User: The target is a DinB-like domain-containing protein from Chloroflexota.

Target sequence: MDAPVDLNRFVLTMTEAAYAQVKAACDGLTDEQFFSQPTMDSNPIAWLVWHMSRARDVITSNISGENQVWVSNGWADRFGMDAEDVGIGDSPEKVAAFQAERSLVMGYLDDAHEATTRRLSMISAECFDQLVVYALGDERPVWRALVGMAGDSAQHTGQISYLRGMFTGMGWRVRAGWA

Starting minibinder: MNKEELDAELEFLKEQYDAIKEVYEEVAEALEEGPLDPDKQEVLEEMLEMAEYMMENIEEDIEEVERKREQ

A model of the two together, with the target as the first chain:
Amino acid sequence: MDAPVDLNRFVLTMTEAAYAQVKAACDGLTDEQFFSQPTMDSNPIAWLVWHMSRARDVITSNISGENQVWVSNGWADRFGMDAEDVGIGDSPEKVAAFQAERSLVMGYLDDAHEATTRRLSMISAECFDQLVVYALGDERPVWRALVGMAGDSAQHTGQISYLRGMFTGMGWRVRAGWA
Amino acid sequence: MNKEELDAELEFLKEQYDAIKEVYEEVAEALEEGPLDPDKQEVLEEMLEMAEYMMENIEEDIEEVERKREQ
Repeated sequence: MDAPVDLNRFVLTMTEAAYAQVKAACDGLTDEQFFSQPTMDSNPIAWLVWHMSRARDVITSNISGENQVWVSNGWADRFGMDAEDVGIGDSPEKVAAFQAERSLVMGYLDDAHEATTRRLSMISAECFDQLVVYALGDERPVWRALVGMAGDSAQHTGQISYLRGMFTGMGWRVRAGWA
Repeated sequence: MNKEELDAELEFLKEQYDAIKEVYEEVAEALEEGPLDPDKQEVLEEMLEMAEYMMENIEEDIEEVERKREQ
């Protein structure tokens, strides 16, 4: 990527915004709402938060060369899940079986976010054209991986926000302590 | 939600909007300054759309908070 755009700052800005909005959307939900699937083929808020966190952890770990916090901080074991679980392509049955407690899901979101923002701050423009393994095992240049990660976060933020509005209605985006 | 809580949330939303707007404007400027190779052009257009999407969502939130202040 040429110097006329600070890609790191763009991605960090979008990452912080998505994190803040997801935290707001989850605040005040009951556990039932947090894990509810509106239809049998729907992803619950809990799964979307976990999947977004996993994608960020995987992608930025591959770029930075660091171990995923999912493994190194013991999250996979605490969730009772495999180190390779990312959620991409999961069957409706596997999604429905997602049973991690809210505190684990939100704790991993926070830990993955901290790791992601730290890793992003360390990426230099010299590495943008280097190939990195992306979320499905495909290789792409670092600049494409960063944009893809930001897009995934924006998409899942929108999905989580929609579900929150479906369950509580009442101006959830203002972070009032209500549900 | 009381007025102070609504004002604080409005300030938070406006700060997020402004942060995204700043990076949006940088991308828009880079696109106007072209020419760029096709791959870089494509990615900047994707970034612009992403920023627009997030800004639109925040604008809806701001409108909702402003409406609640009237109640």

All structures and binding effects here are computed estimates, and none has been tested by experiment.

The first trial is A to P at position 51, in the binder's second helix, where alanine grazes target F10 and M14. Is it predicted to improve, impair or maintain binding?

Expert: It likely impairs predicted binding, so the starting design remains the parent, the best so far. Proline sits closer against F10 and M14, but binder K40 loses target M1. Lacking a backbone NH, proline probably strains the helix.

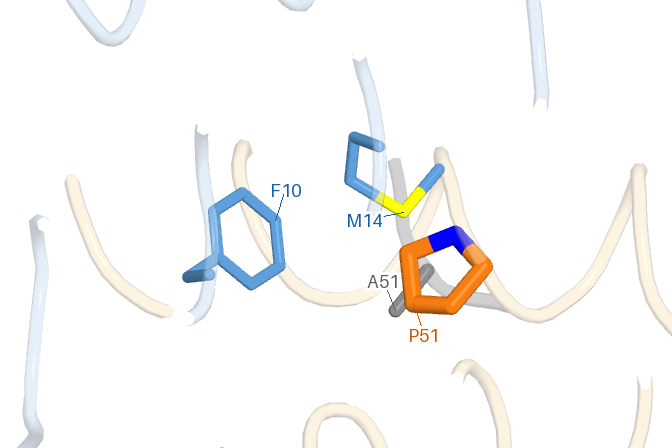
A to P at position 51 beside target F10 and M14, with the old side chain gray, the new one orange and target residues blue. Dashes in these pictures mark polar contacts in a single prediction; the text goes by what most predictions agree on, which may be fewer bonds.

User: In the first helix, E26 forms a salt bridge with target R9. How does E to W at position 26 change predicted affinity?

Expert: It probably lowers it, and the parent stays. Tryptophan lies against target D6 and R9, while binder I58 gains target Q21 and K40 loses target M1. A bulky ring may suit this charged patch poorly.

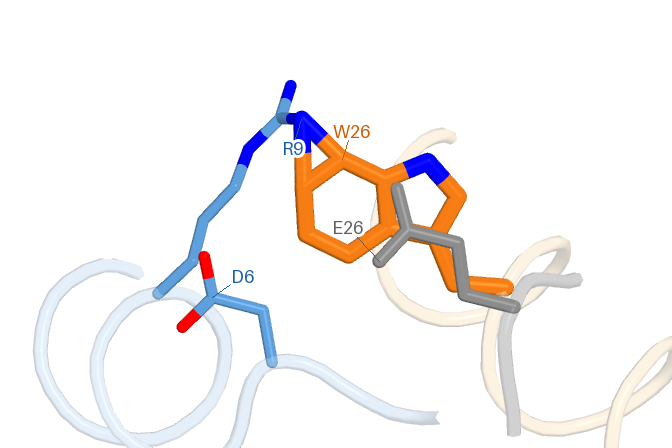
E to W at position 26, with target D6 and R9.

User: Nearby, V23 rests on target R9, F10 and T13. Should I prioritize V to A at position 23?

Expert: No, predicted binding falls. Alanine reaches only F10, and binder E22 loses its salt bridge with R9. Valine's extra methyl groups seem needed to fill this space.

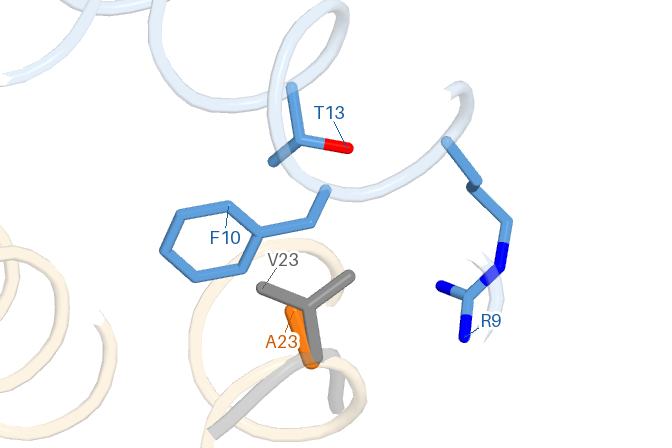
V to A at position 23, with target R9, F10 and T13.

User: Next come E to K at position 46 and E to K at position 64, both in the second helix. E46 brushes target V147, and E64 lies on target G171. Is the pair likely to be harmful?

Expert: Yes, likely harmful, so neither is kept. K46 has no stable contact, while K64 stays on G171. Binder V65 loses target V174, and Q16 gains target A17. Added positive charge near target arginines could be unfavorable, but neither mutation can be singled out.

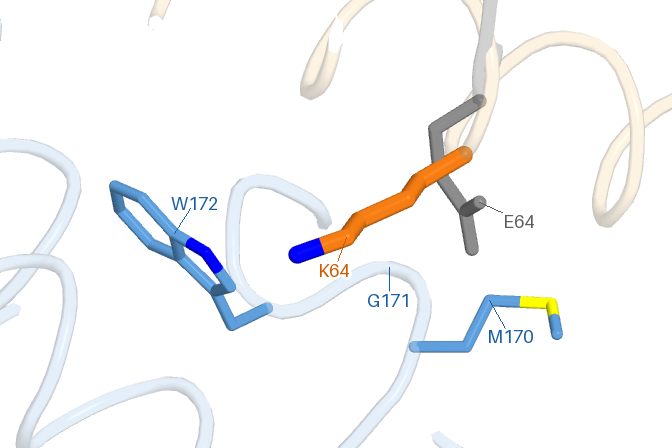
E to K at position 64, with target M170, G171 and W172.

User: E9, in the first helix, only skims target R173. Is E to Q at position 9 enhancing, neutral or detrimental?

Expert: Neutral, by prediction, and the parent stays. Glutamine settles against target W178. The charge at this peripheral position appears to matter little.

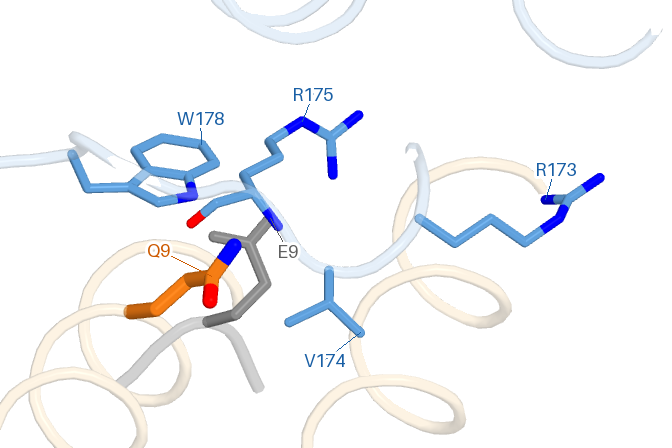
E to Q at position 9, with target R173, V174, R175 and W178.

User: A30, in the first helix, touches target P4, and M47, in the second, contacts target L7, F10 and V147. How would you describe the impact of A to V at position 30 with M to I at position 47?

Expert: Strongly negative, most likely, so both are dropped. V30 loses P4, and I47 keeps only V147. Binder E26 gains target F10, while V23 loses target R9. Isoleucine may lack methionine's reach into this hydrophobic patch, though valine could share the blame.

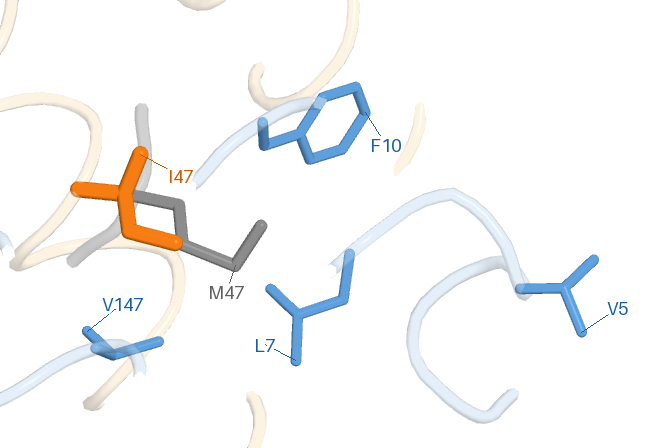
M to I at position 47, with target V5, L7, F10 and V147.

User: Estimate the effect of E to K at position 26 with M to I at position 50. E26 pairs with target R9, and M50, in the second helix, lies against target F10, V147, A150 and G151.

Expert: The pair is predicted to improve binding, and this design becomes the parent. K26 gives up the salt bridge and just brushes target V5. I50 contacts target M14, A150 and G151. Binder E46 gains target V147, while K40 loses target M1 and M54 loses target M14. Compact isoleucine may fit well over the small alanine and glycine, though the credit cannot be divided. The salt bridge at 26 appears dispensable.

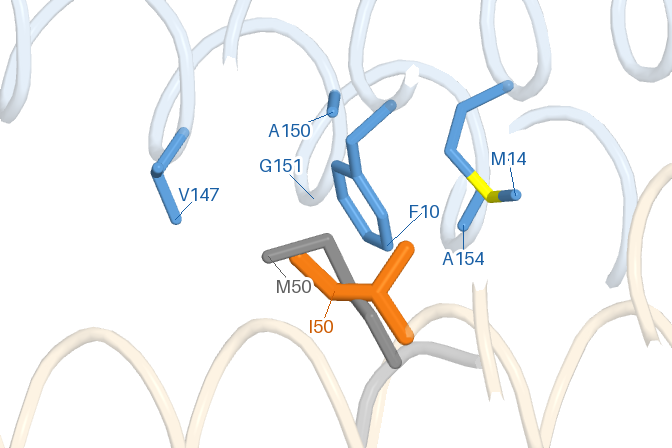
M to I at position 50, with target F10, M14, V147, A150, G151 and A154.

User: How do A to W at position 51 and E to D at position 59 change predicted affinity? A51 lightly touches target F10 and M14, while E59, further along that helix, has no lasting target contact.

Expert: They probably lower it sharply, and the parent stays. The model cannot place this binder reliably, so new contacts are unknown. Tryptophan may be too large for alanine's space, although aspartate could also weaken the helix.

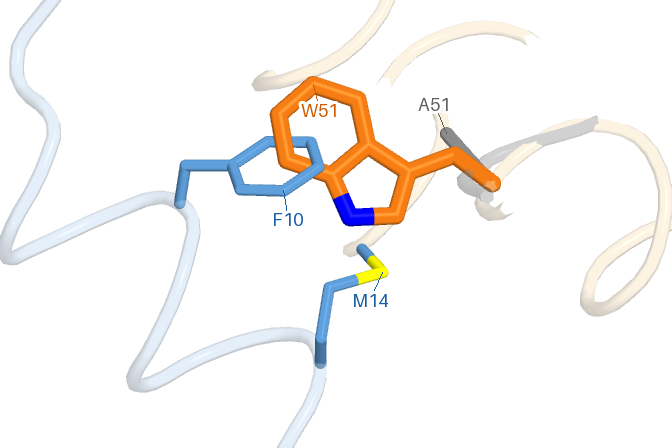
A to W at position 51, overlaid on the parent's pose, with target F10 and M14.

User: D39, early in the second helix, makes a salt bridge with target R144. Should I prioritize D to E at position 39?

Expert: There is no particular reason to, as predicted binding is about the same. Glutamate trades the bridge for contact with target W143. Binder K40 regains target M1, and E64 hydrogen-bonds to the backbone of target G171. These changes may offset one another, and D39 stays.

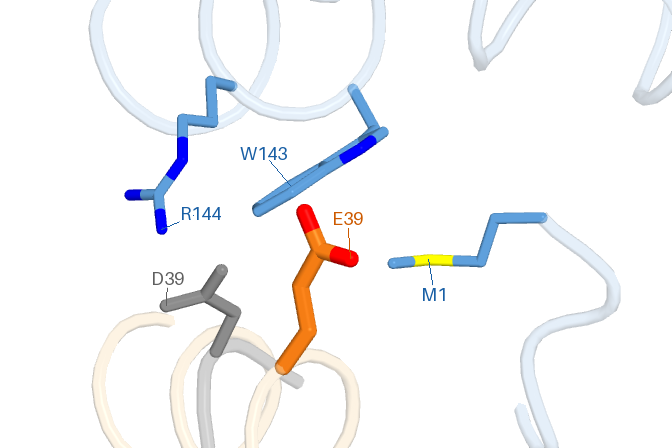
D to E at position 39, with target M1, W143 and R144.

User: F12, in the first helix, leans on target A20. Is F to H at position 12 likely to be harmful?

Expert: No, likely neutral, and it is not carried forward. Histidine makes no consistent contact, which suggests that touching A20 contributes little.

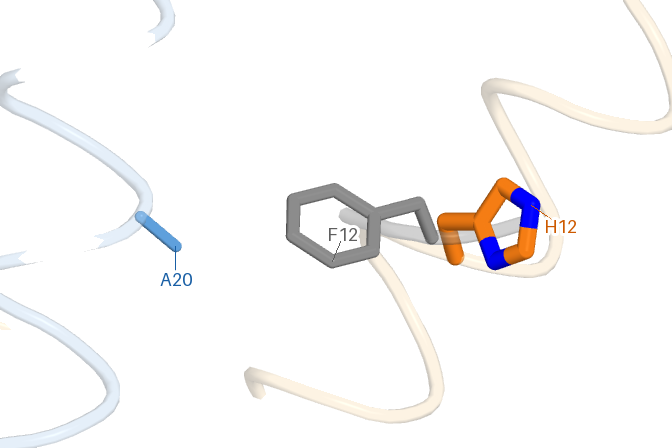
F to H at position 12, with target A20.

User: In the same helix, L13 grazes target Q21, and I20 sits on target M14 and A17. How would you classify L to F at position 13 with I to F at position 20?

Expert: Highly detrimental, by prediction, so the parent stays. F13 has no stable contact, while F20 keeps M14 and A17. Binder Q16 gains A17, but V27, L44 and M54 lose target F10, V5 and A17, respectively. One or both rings may disturb how the helices sit together.

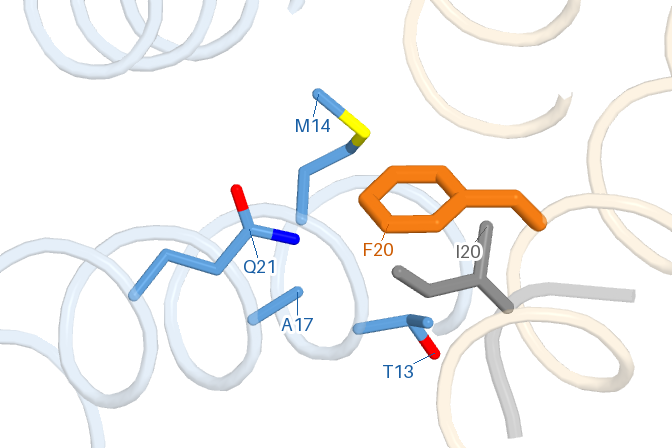
I to F at position 20, with target T13, M14, A17 and Q21.

User: What is the impact of M to I at position 47 with E to K at position 63? M47 contacts target L7, F10 and V147, and E63, late in the second helix, forms a salt bridge with target R175.

Expert: Very negative, most likely, and neither is kept. I47 loses F10, K63 loses the bridge, and the binder shifts, bringing its K26, D39 and M54 onto target F10, W143 and M14, respectively. Both designs with I47 lose its F10 contact and fare much worse, which implicates isoleucine without isolating it.

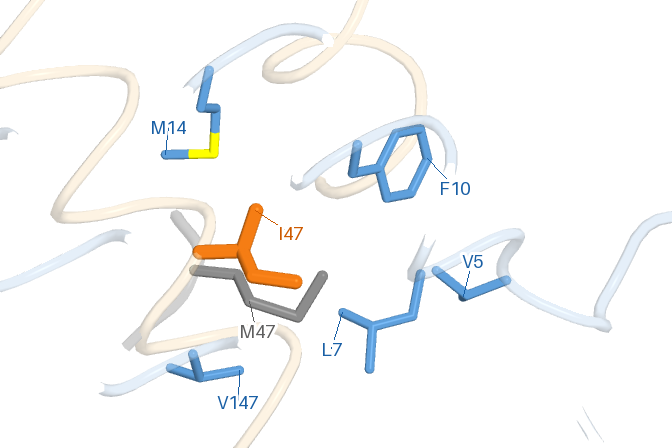
M to I at position 47, with target V5, L7, F10, M14 and V147.

User: E56, in the second helix, only brushes target R175. Is E to R at position 56 expected to improve, impair or maintain binding?

Expert: It is expected to maintain binding, and the parent stays. Arginine finds no lasting partner, while binder E9 gains target W178. This side chain probably faces mostly solvent, which would accommodate either charge.

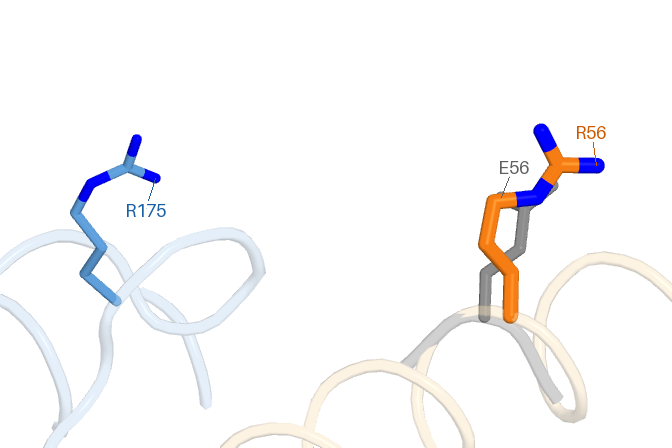
E to R at position 56, with target R175.

User: A19, in the first helix, skims target T13, and L44, in the second, rests on target V5. How do A to I at position 19 and L to Q at position 44 change modeled affinity?

Expert: They probably lower it greatly, so both are dropped. I19 still only skims T13, and Q44 barely reaches target P4 and V5. Binder V27 loses target F10, I50 trades target M14 for W178, and Y53 gains target R175 and W178. A polar amide may suit this nonpolar corner poorly, though isoleucine could contribute too.

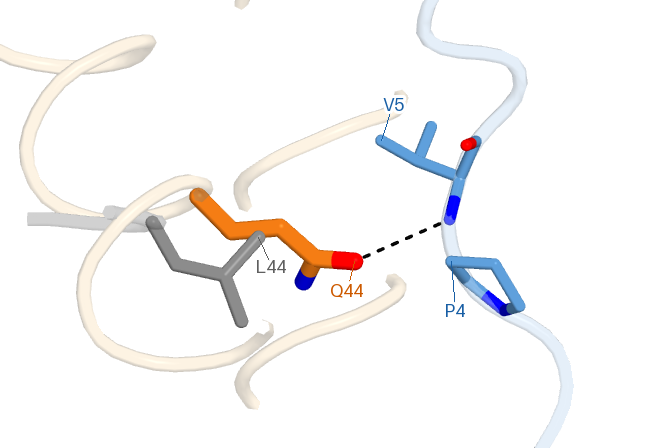
L to Q at position 44, with target P4 and V5.

User: M54, in the second helix, contacts target A17, A18 and A154. Should I prioritize M to Y at position 54?

Expert: Yes, predicted binding rises, making this the new parent. Tyrosine keeps all three alanines and adds target M14. Binder A51 also gains M14, Y53 hydrogen-bonds to target Q21, and binder M1 reaches target W178. Binder F12, I20 and E42 lose target A20, A17 and R144, respectively. The small alanines probably leave room for a broad ring to fill.

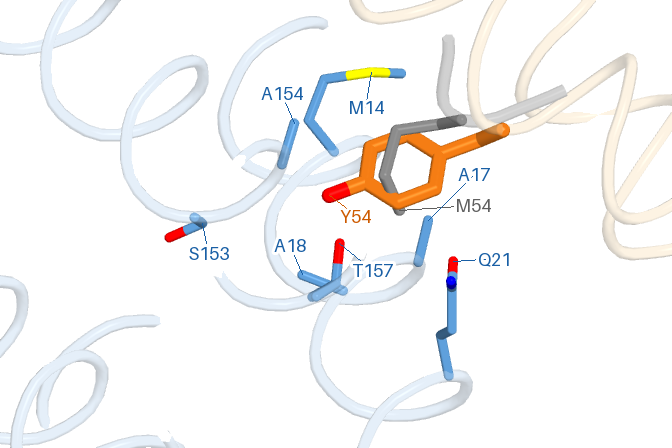
M to Y at position 54, with target M14, A17, A18, Q21, S153, A154 and T157.

User: Are M to K at position 47 and Y to T at position 53 likely to be harmful? M47 contacts target L7, F10 and V147. Y53 lies against target Q21 and A154 and hydrogen-bonds to Q21, T157 and the G158 backbone.

Expert: Yes, likely very harmful, and the parent stays. No reliable binding arrangement emerges. Lysine would put a charge in a hydrophobic patch, and threonine is probably too short for tyrosine's hydrogen bonds. Either could be responsible.

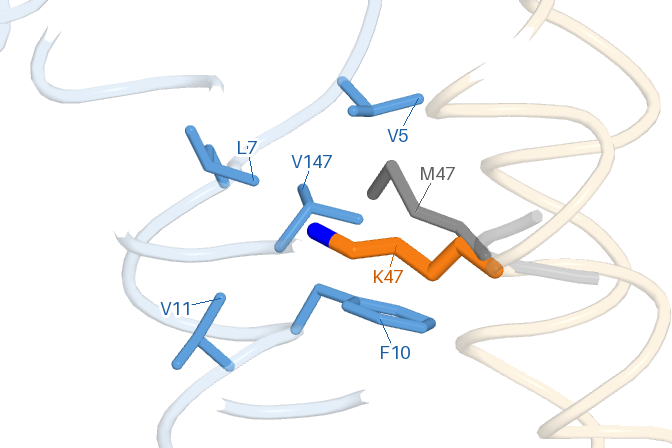
M to K at position 47, overlaid on the parent's pose, with target V5, L7, F10, V11 and V147.

User: Which design is best overall, and what does this target want?

Expert: The best predicted binder carries E to K at position 26, M to I at position 50 and M to Y at position 54, and its interface is modeled with confidence.

Final sequence: MNKEELDAELEFLKEQYDAIKEVYEKVAEALEEGPLDPDKQEVLEEMLEIAEYYMENIEEDIEEVERKREQ

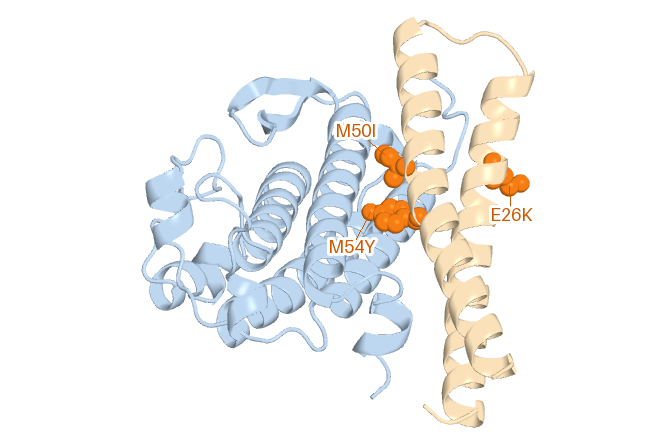
The final complex, with the target pale blue, the binder pale orange and side chains changed from the start as orange spheres.

The predictions favor a hydrophobic face covering target F10, M14 and V147 and the neighboring alanines. Single mutations support valine over alanine at binder position 23, alanine over proline at 51 and tyrosine over methionine at 54. Paired mutations suggest, less firmly, flexible methionine at 47, aliphatic side chains at 20, 44 and 50, and tyrosine at 53 for hydrogen bonds to target Q21 and T157.

Around that core, binder E22, D39 and D61 pair with target R9, R144 and R173, although the bridge at 39 appears replaceable. Binder positions 9, 12 and 56 tolerate the changes tried. The predictions argue against shrinking 23, proline at 51 and tryptophan at 26 and, more tentatively, against large rings at 13, 20 or 51, isoleucine at 47, and polar or charged side chains at 44 or 47.